The target is a bacterial shikimate dehydrogenase (NADP(+)).

Target sequence: MIGPDTKLIALIGNPIRHSFSPRIQNYFIEKYSKDAVYLVFELREENLKEAFNGAKKLGFAGLNVTMPYKKEVFKLVNKADRISTAIKSVNTVKFDKKTGTSKGFNTDVPGFLCSLDKKKFNWSGSNCLVIGAGGAARGAIYGMLKKKVKEIWVYNRTKEKVNEIIRDLKNEGSNKIKALNSINDIDNKINDINLIVNCTPLGMDIKSFKNVIPVPGRWNLRGKFIFDMVYKPVKTLLLKKAKKEGAKVIDGIDLLVYQAASSFEVWFGIMPEHKCIEEIKRTILIDIENNKLKY

Starting minibinder: QLINFNDPEDVAWSKVEILSDAVDNGDTPEQGMDALVREAQKAEGDDDADAQRALVHQFISDEEVAEVMAFLGE

A model of the two together, with the target as the first chain:
Amino acid sequence: MIGPDTKLIALIGNPIRHSFSPRIQNYFIEKYSKDAVYLVFELREENLKEAFNGAKKLGFAGLNVTMPYKKEVFKLVNKADRISTAIKSVNTVKFDKKTGTSKGFNTDVPGFLCSLDKKKFNWSGSNCLVIGAGGAARGAIYGMLKKKVKEIWVYNRTKEKVNEIIRDLKNEGSNKIKALNSINDIDNKINDINLIVNCTPLGMDIKSFKNVIPVPGRWNLRGKFIFDMVYKPVKTLLLKKAKKEGAKVIDGIDLLVYQAASSFEVWFGIMPEHKCIEEIKRTILIDIENNKLKY
Amino acid sequence: QLINFNDPEDVAWSKVEILSDAVDNGDTPEQGMDALVREAQKAEGDDDADAQRALVHQFISDEEVAEVMAFLGE
């Protein structure tokens, strides 16, 4: 029952109608018996600063933040965790009601790492390939650097976007990052690649992308870990190829739920149990396969 | 950047890059779709925006542009 002591947490972004975050977070809230509710606010950019300050003054417990506001909210918080500071991106805010202060967090990076740790990926000394150079790629690369991988190869159609990541992470060990001119340039090293991560929308269930596998068909994926951040469909052509060839696969639902679990821990001090994570993953999978997001 | 129209993967990548640039610029999904239409007009040599918008919609809807831009902005 919602009452005067009910904690308010809100997702802010634009657009947000396709987000599974309310479904995931309200499931955790109910499962762990928190007197809280997770709300959704689609915000125009000109209203962001006032909305952020309003949530703080109204006594919200926190925020989730998505596109396009992660960088601007990083500038608005009073302090930020190490990850947010390094990549200048906040997806989670905790408000301290007693002091009136805000702390920013990034839970996308821990979500990415946890998804692979649950599959027992061996980080140390590994060679990784990242496809794409957007925010998801930046977070994955930062996480890989912190896990002491050997080399990180990155392909993006516009190489300059990879060079930007390298420059931005120069103090984080970015000398391990190698920008490819062509995906074909790594053919002679593919047997040494332990992990491939698709951080692009290639493979999404839309006509323009659904028949694209973002790696060459000639590559044999046996023995590798293949992480596709696409979650609609959950079983992309990349992941089908990977599973058929004997690779270990991680889907985009894993990242979606583990980053949400990490945000829940920021607000409530509890990391959701594996059983609960698996339950909400199955529920979201059903909704995606039935092409339904219920609000 | 030259698009290899005989390579479906490069065509798909070009749409990803156009929408990625729109995300970087802080564009709305409507502006992202407009960018796709402008690229189609340029590629076809046909400045009929309504005709080119209809062709682009055969491959990606307004709602799908919004979904792609949300993914890219993560």

All structures and binding outcomes here were predicted by computation, not measured.

The first trial, p.Gln1Glu, changed the binder's N-terminal glutamine, which lay against target Arg157 and hydrogen-bonded to Thr158. Predicted affinity after the swap was essentially unchanged, so the starting design remained the incumbent, the best design so far. The glutamate only grazed those two residues, suggesting that the original contacts had contributed little.

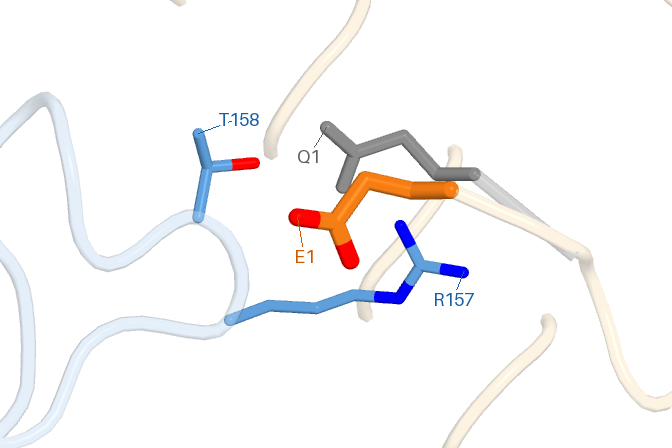
Binder p.Gln1Glu beside target Arg157 and Thr158, with the old side chain gray, the new one orange and target residues blue. Throughout, dashed lines are the polar contacts of just the one model drawn; the text counts only contacts that most of the models share.

In binder helix 1, p.Asp10Glu lengthened a side chain that formed a salt bridge with target Arg157. The computed binding verdict was steady, and the swap was not kept. Glutamate made the same bridge, although binder Leu2 lost its backbone hydrogen bond to that arginine. Either acid apparently served.

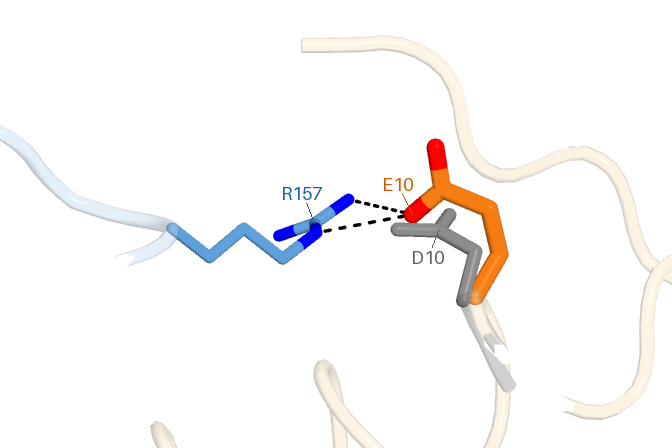
Binder p.Asp10Glu beside target Arg157.

Further along helix 1, p.Asp21Ile put a hydrophobic residue in place of an aspartate paired with target Lys161. According to the prediction, the binder was no better or worse at holding the target, and the incumbent stayed. Isoleucine found no lasting partner, but binder Glu17 gained a salt bridge to target Arg157, which may have offset the loss.

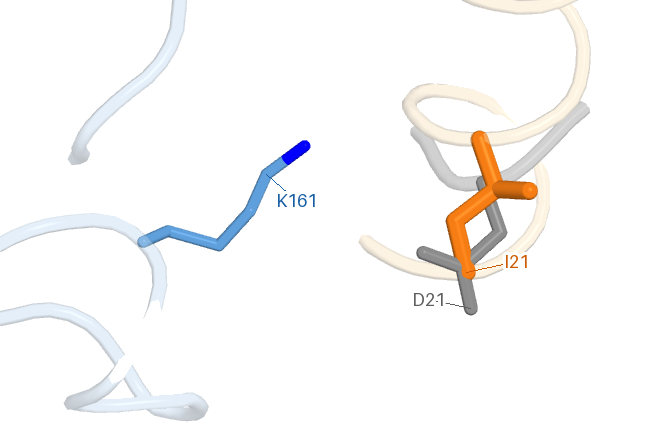
Binder p.Asp21Ile beside target Lys161.

The swap p.Gln58Gly removed a helix 3 side chain that only brushed target Lys207. This variant was expected to bind about as tightly as the incumbent and was set aside. The glycine backbone hydrogen-bonded to that lysine, and the glutamine side chain appeared dispensable.

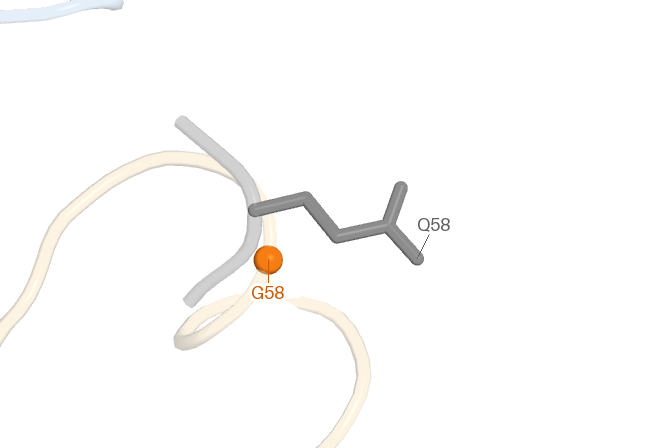
The site of p.Gln58Gly in the binder.

With p.Trp13Val, the trial turned to a helix 1 tryptophan nestled among target Ile131, Tyr155, Asn156, Arg157, Thr200 and Leu202. Modelled affinity was reduced, and the tryptophan was retained. Of those target residues, valine reached only Arg157 and Leu202. A small branched side chain probably could not fill the space occupied by the broad indole ring.

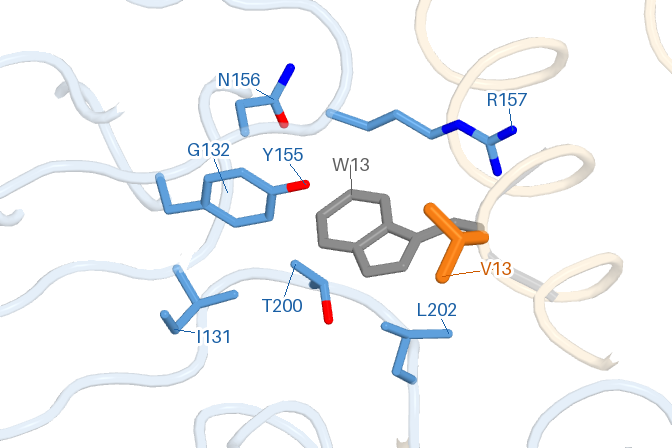
Binder p.Trp13Val among target residues including Ile131, Tyr155, Arg157 and Leu202.

In helix 3, p.Phe59Trp enlarged a residue that rested on target Lys207 and hydrogen-bonded through its backbone to Ser208. The predicted verdict was no real change in binding, so the incumbent stood. Tryptophan touched target Ser208 and kept a backbone bond to it, while binder Ala12 and Lys15 lost their packing against target Phe209 and Ser208, respectively. The extra bulk seemed to rearrange contacts without net benefit.

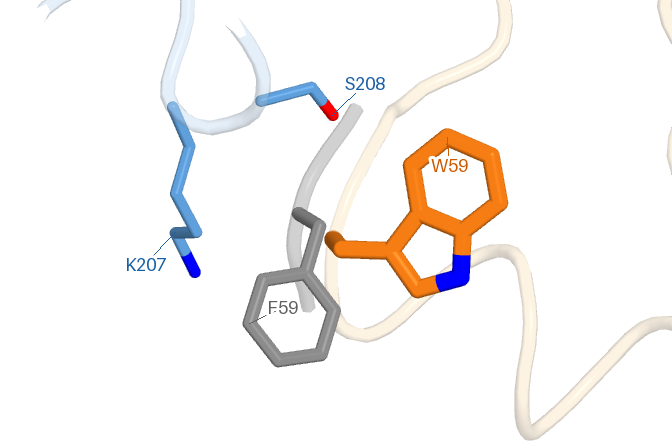
Binder p.Phe59Trp beside target Lys207 and Ser208.

The swap p.Val16Ala trimmed a helix 1 side chain that pressed against target Pro201, Leu202 and Phe209. The prediction made this binder better at holding the target, and it became the incumbent. Alanine kept the same partners. Nearby, binder Ser14 gained a hydrogen bond and Glu17 a salt bridge, both to target Arg157, while binder Trp13 traded target Asn156, Arg157 and Thr200 for Pro214. The smaller residue may have let the helix settle more comfortably, and alanine also favors helices more than valine does.

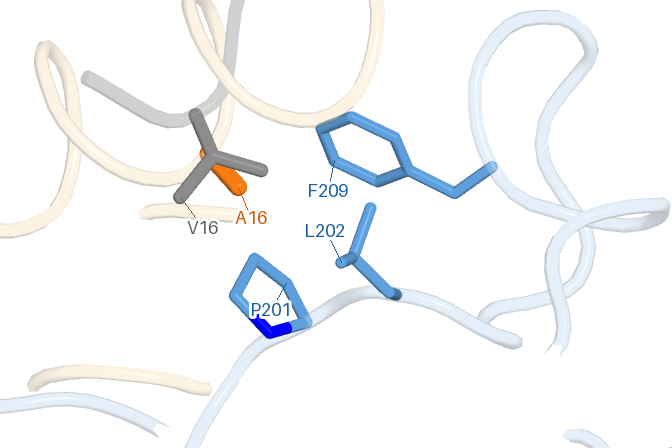
Binder p.Val16Ala against target Pro201, Leu202 and Phe209.

On this Ala16 background, p.Gly73Thr altered the end of helix 4, where the glycine backbone hydrogen-bonded to target Thr66, Met67 and Lys70. The variant was predicted to bind less tightly than the incumbent and was dropped. Threonine still bonded to target Thr66 and Lys70, but packing replaced the main-chain bond to Met67, and binder Glu74 lost its backbone bond to target Lys70. Glycine's small size and flexibility probably allowed a closer backbone approach.

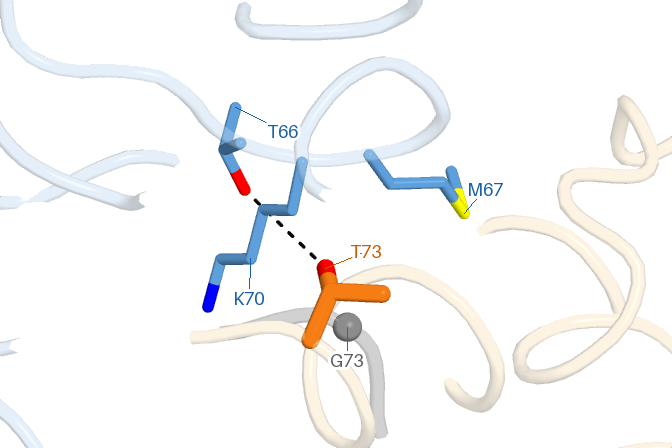
Binder p.Gly73Thr beside target Thr66, Met67 and Lys70.

Back in helix 1, p.Glu17Asp shortened an acid that hydrogen-bonded to target Asn156 and Thr158 and formed a salt bridge with Arg157. Computed affinity was about the same, and glutamate stayed. Aspartate preserved the hydrogen bonds without the bridge, while binder Asp24 gained a bridge to target Lys161. The surviving bonds, perhaps helped by that new pairing, seemed sufficient.

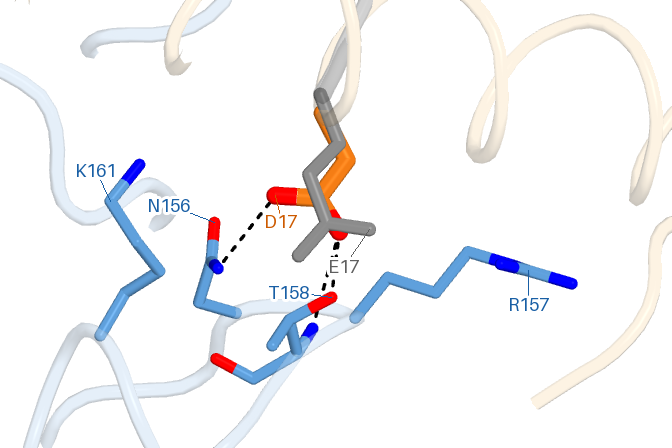
Binder p.Glu17Asp near target Asn156, Arg157, Thr158 and Lys161.

The swap p.Asp24Pro replaced a helix 1 residue that hydrogen-bonded through its own backbone to target Lys71 and also bonded to the backbone of target Gly135. The modelled binding verdict was far worse, and the swap was rejected. Proline merely touched that glycine, both bonds disappeared, and binder Gly73 and Glu74 lost backbone bonds to target Met67 and Lys70, respectively. Lacking an amide hydrogen, proline may have distorted the helix and disturbed the wider interface.

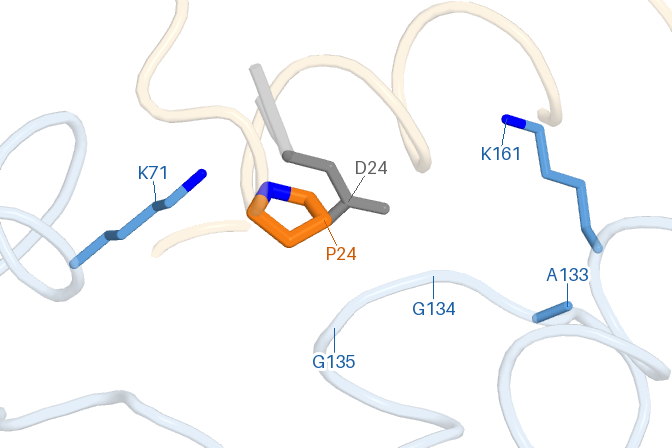
Binder p.Asp24Pro near target Lys71, Ala133, Gly134, Gly135 and Lys161.

Next, p.Asp21Glu revisited the binder aspartate that paired with target Lys161. By the prediction, the binder held the target neither better nor worse, leaving the incumbent in place. Glutamate kept the salt bridge and added packing against the lysine. Since isoleucine had also been tolerated, this position probably carried little of the interface.

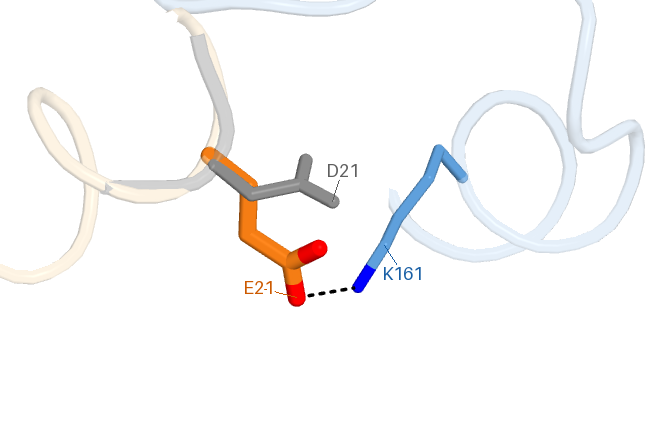
Binder p.Asp21Glu beside target Lys161.

The trial of p.Ser14Val removed a helix 1 hydroxyl that hydrogen-bonded to target Arg157. Expected affinity was effectively unchanged, and the swap was not carried forward. Valine leaned on the arginine instead. Binder Glu17 lost its bridge to that residue, while binder Trp13 regained target Arg157 and Thr200 at the expense of Pro214, so gains and losses plausibly cancelled.

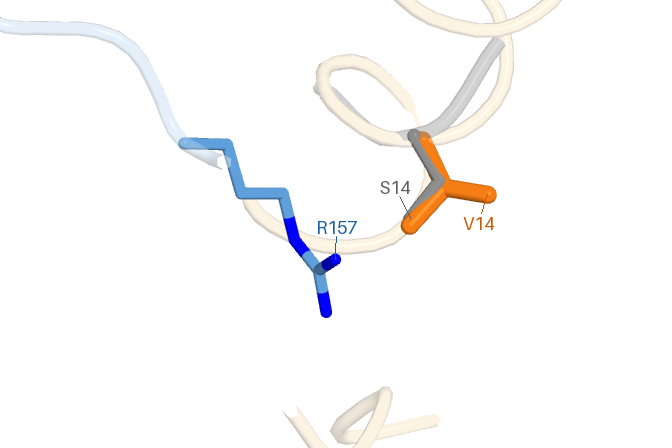
Binder p.Ser14Val beside target Arg157.

At the neighboring binder position, p.Lys15Ile replaced a lysine that hydrogen-bonded to target Ser208 and lay against Phe209. The computed verdict was improved binding, and this variant, still carrying Ala16, became the incumbent. Isoleucine kept only the phenylalanine contact, so the contacts alone did not explain the gain. A nonpolar side chain may have suited that aromatic surface better, avoiding the cost of partly burying a charge.

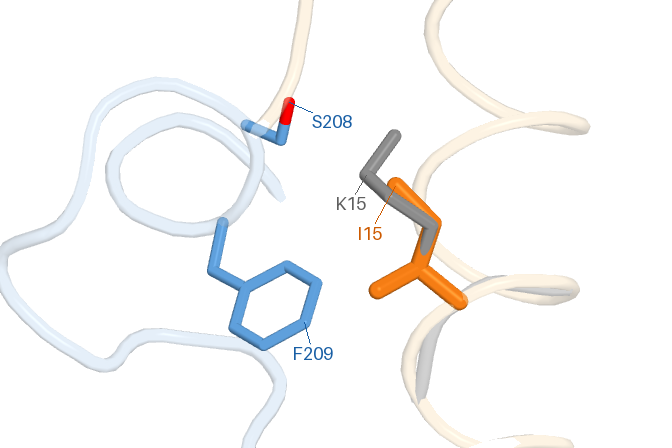
Binder p.Lys15Ile beside target Ser208 and Phe209.

At the binder's C-terminus, p.Glu74Gln neutralized the side chain of a residue that touched and hydrogen-bonded to target Tyr231, with its backbone bonded to target Lys70. The variant was modelled to bind about as tightly as the incumbent and was not adopted. Glutamine reproduced those contacts, suggesting that the side-chain charge was unnecessary.

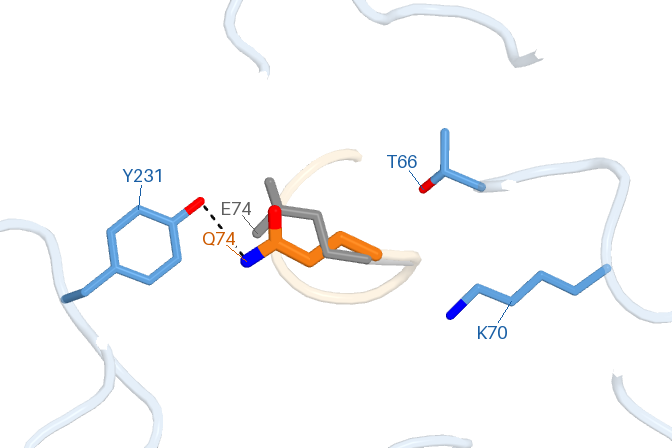
Binder p.Glu74Gln near target Thr66, Lys70 and Tyr231.

The swap p.Glu74Phe put an aromatic ring in place of the same glutamate, the partner of target Lys70 and Tyr231. Predicted affinity was about level, and the incumbent remained. Phenylalanine kept the backbone bond to the lysine but left the tyrosine for target Leu255, Leu256 and Gln259. That shared backbone bond may explain why such different side chains fared alike.

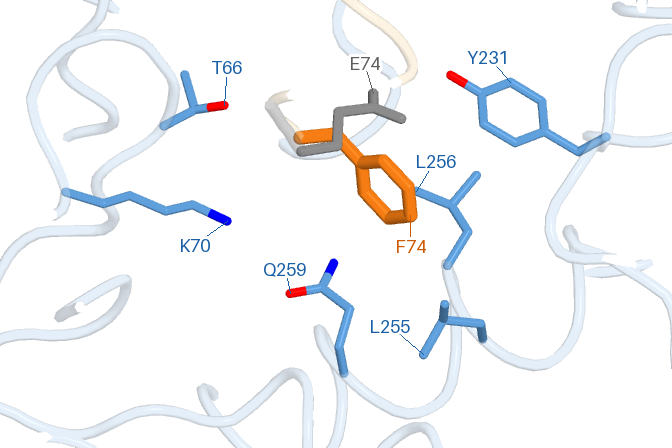
Binder p.Glu74Phe near target Lys70, Tyr231, Leu255, Leu256 and Gln259.

In helix 4, p.Val68Glu exchanged a valine seated against target Pro201, Met204 and Phe209 for an acid. According to the prediction, the binder became far worse at holding the target, and the swap was discarded. Glutamate still met the proline and phenylalanine but lost the methionine. The likely cost was stripping water from a carboxylate in a nonpolar patch that offered no countercharge.

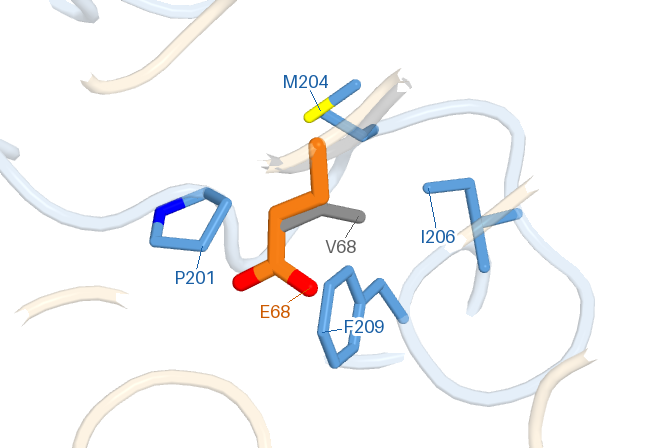
Binder p.Val68Glu among target Pro201, Met204, Ile206 and Phe209.

The best design overall was p.Val16Ala + p.Lys15Ile, which was predicted to bind far better than the start, with a confidently modelled interface.

Final sequence: QLINFNDPEDVAWSIAEILSDAVDNGDTPEQGMDALVREAQKAEGDDDADAQRALVHQFISDEEVAEVMAFLGE

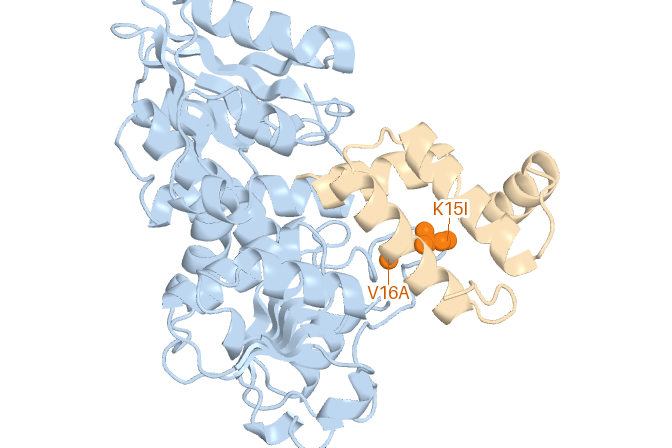
The final complex, with the target pale blue, the binder pale orange, and binder Ile15 and Ala16 as orange spheres.

Taken together, the predictions favored a close nonpolar fit around target Pro201, Leu202, Met204 and Phe209. On the binder, that meant a small alanine at 16, isoleucine rather than lysine at 15, and a hydrophobic valine at 68, with a large tryptophan at 13 reaching target Ile131 and Tyr155. They also favored glycine at binder position 73, whose backbone met target Thr66, Met67 and Lys70. Binder Phe71 and Leu72 added hydrophobic contacts but were never varied.

Either acid served at binder positions 10 and 17, and positions 1, 14, 21, 58, 59 and 74 tolerated the swaps tried without predicted gain. The changes to avoid in the binder, by these predictions, were a small side chain at 13, added bulk at 73 and, above all, proline at 24 or a negative charge at 68.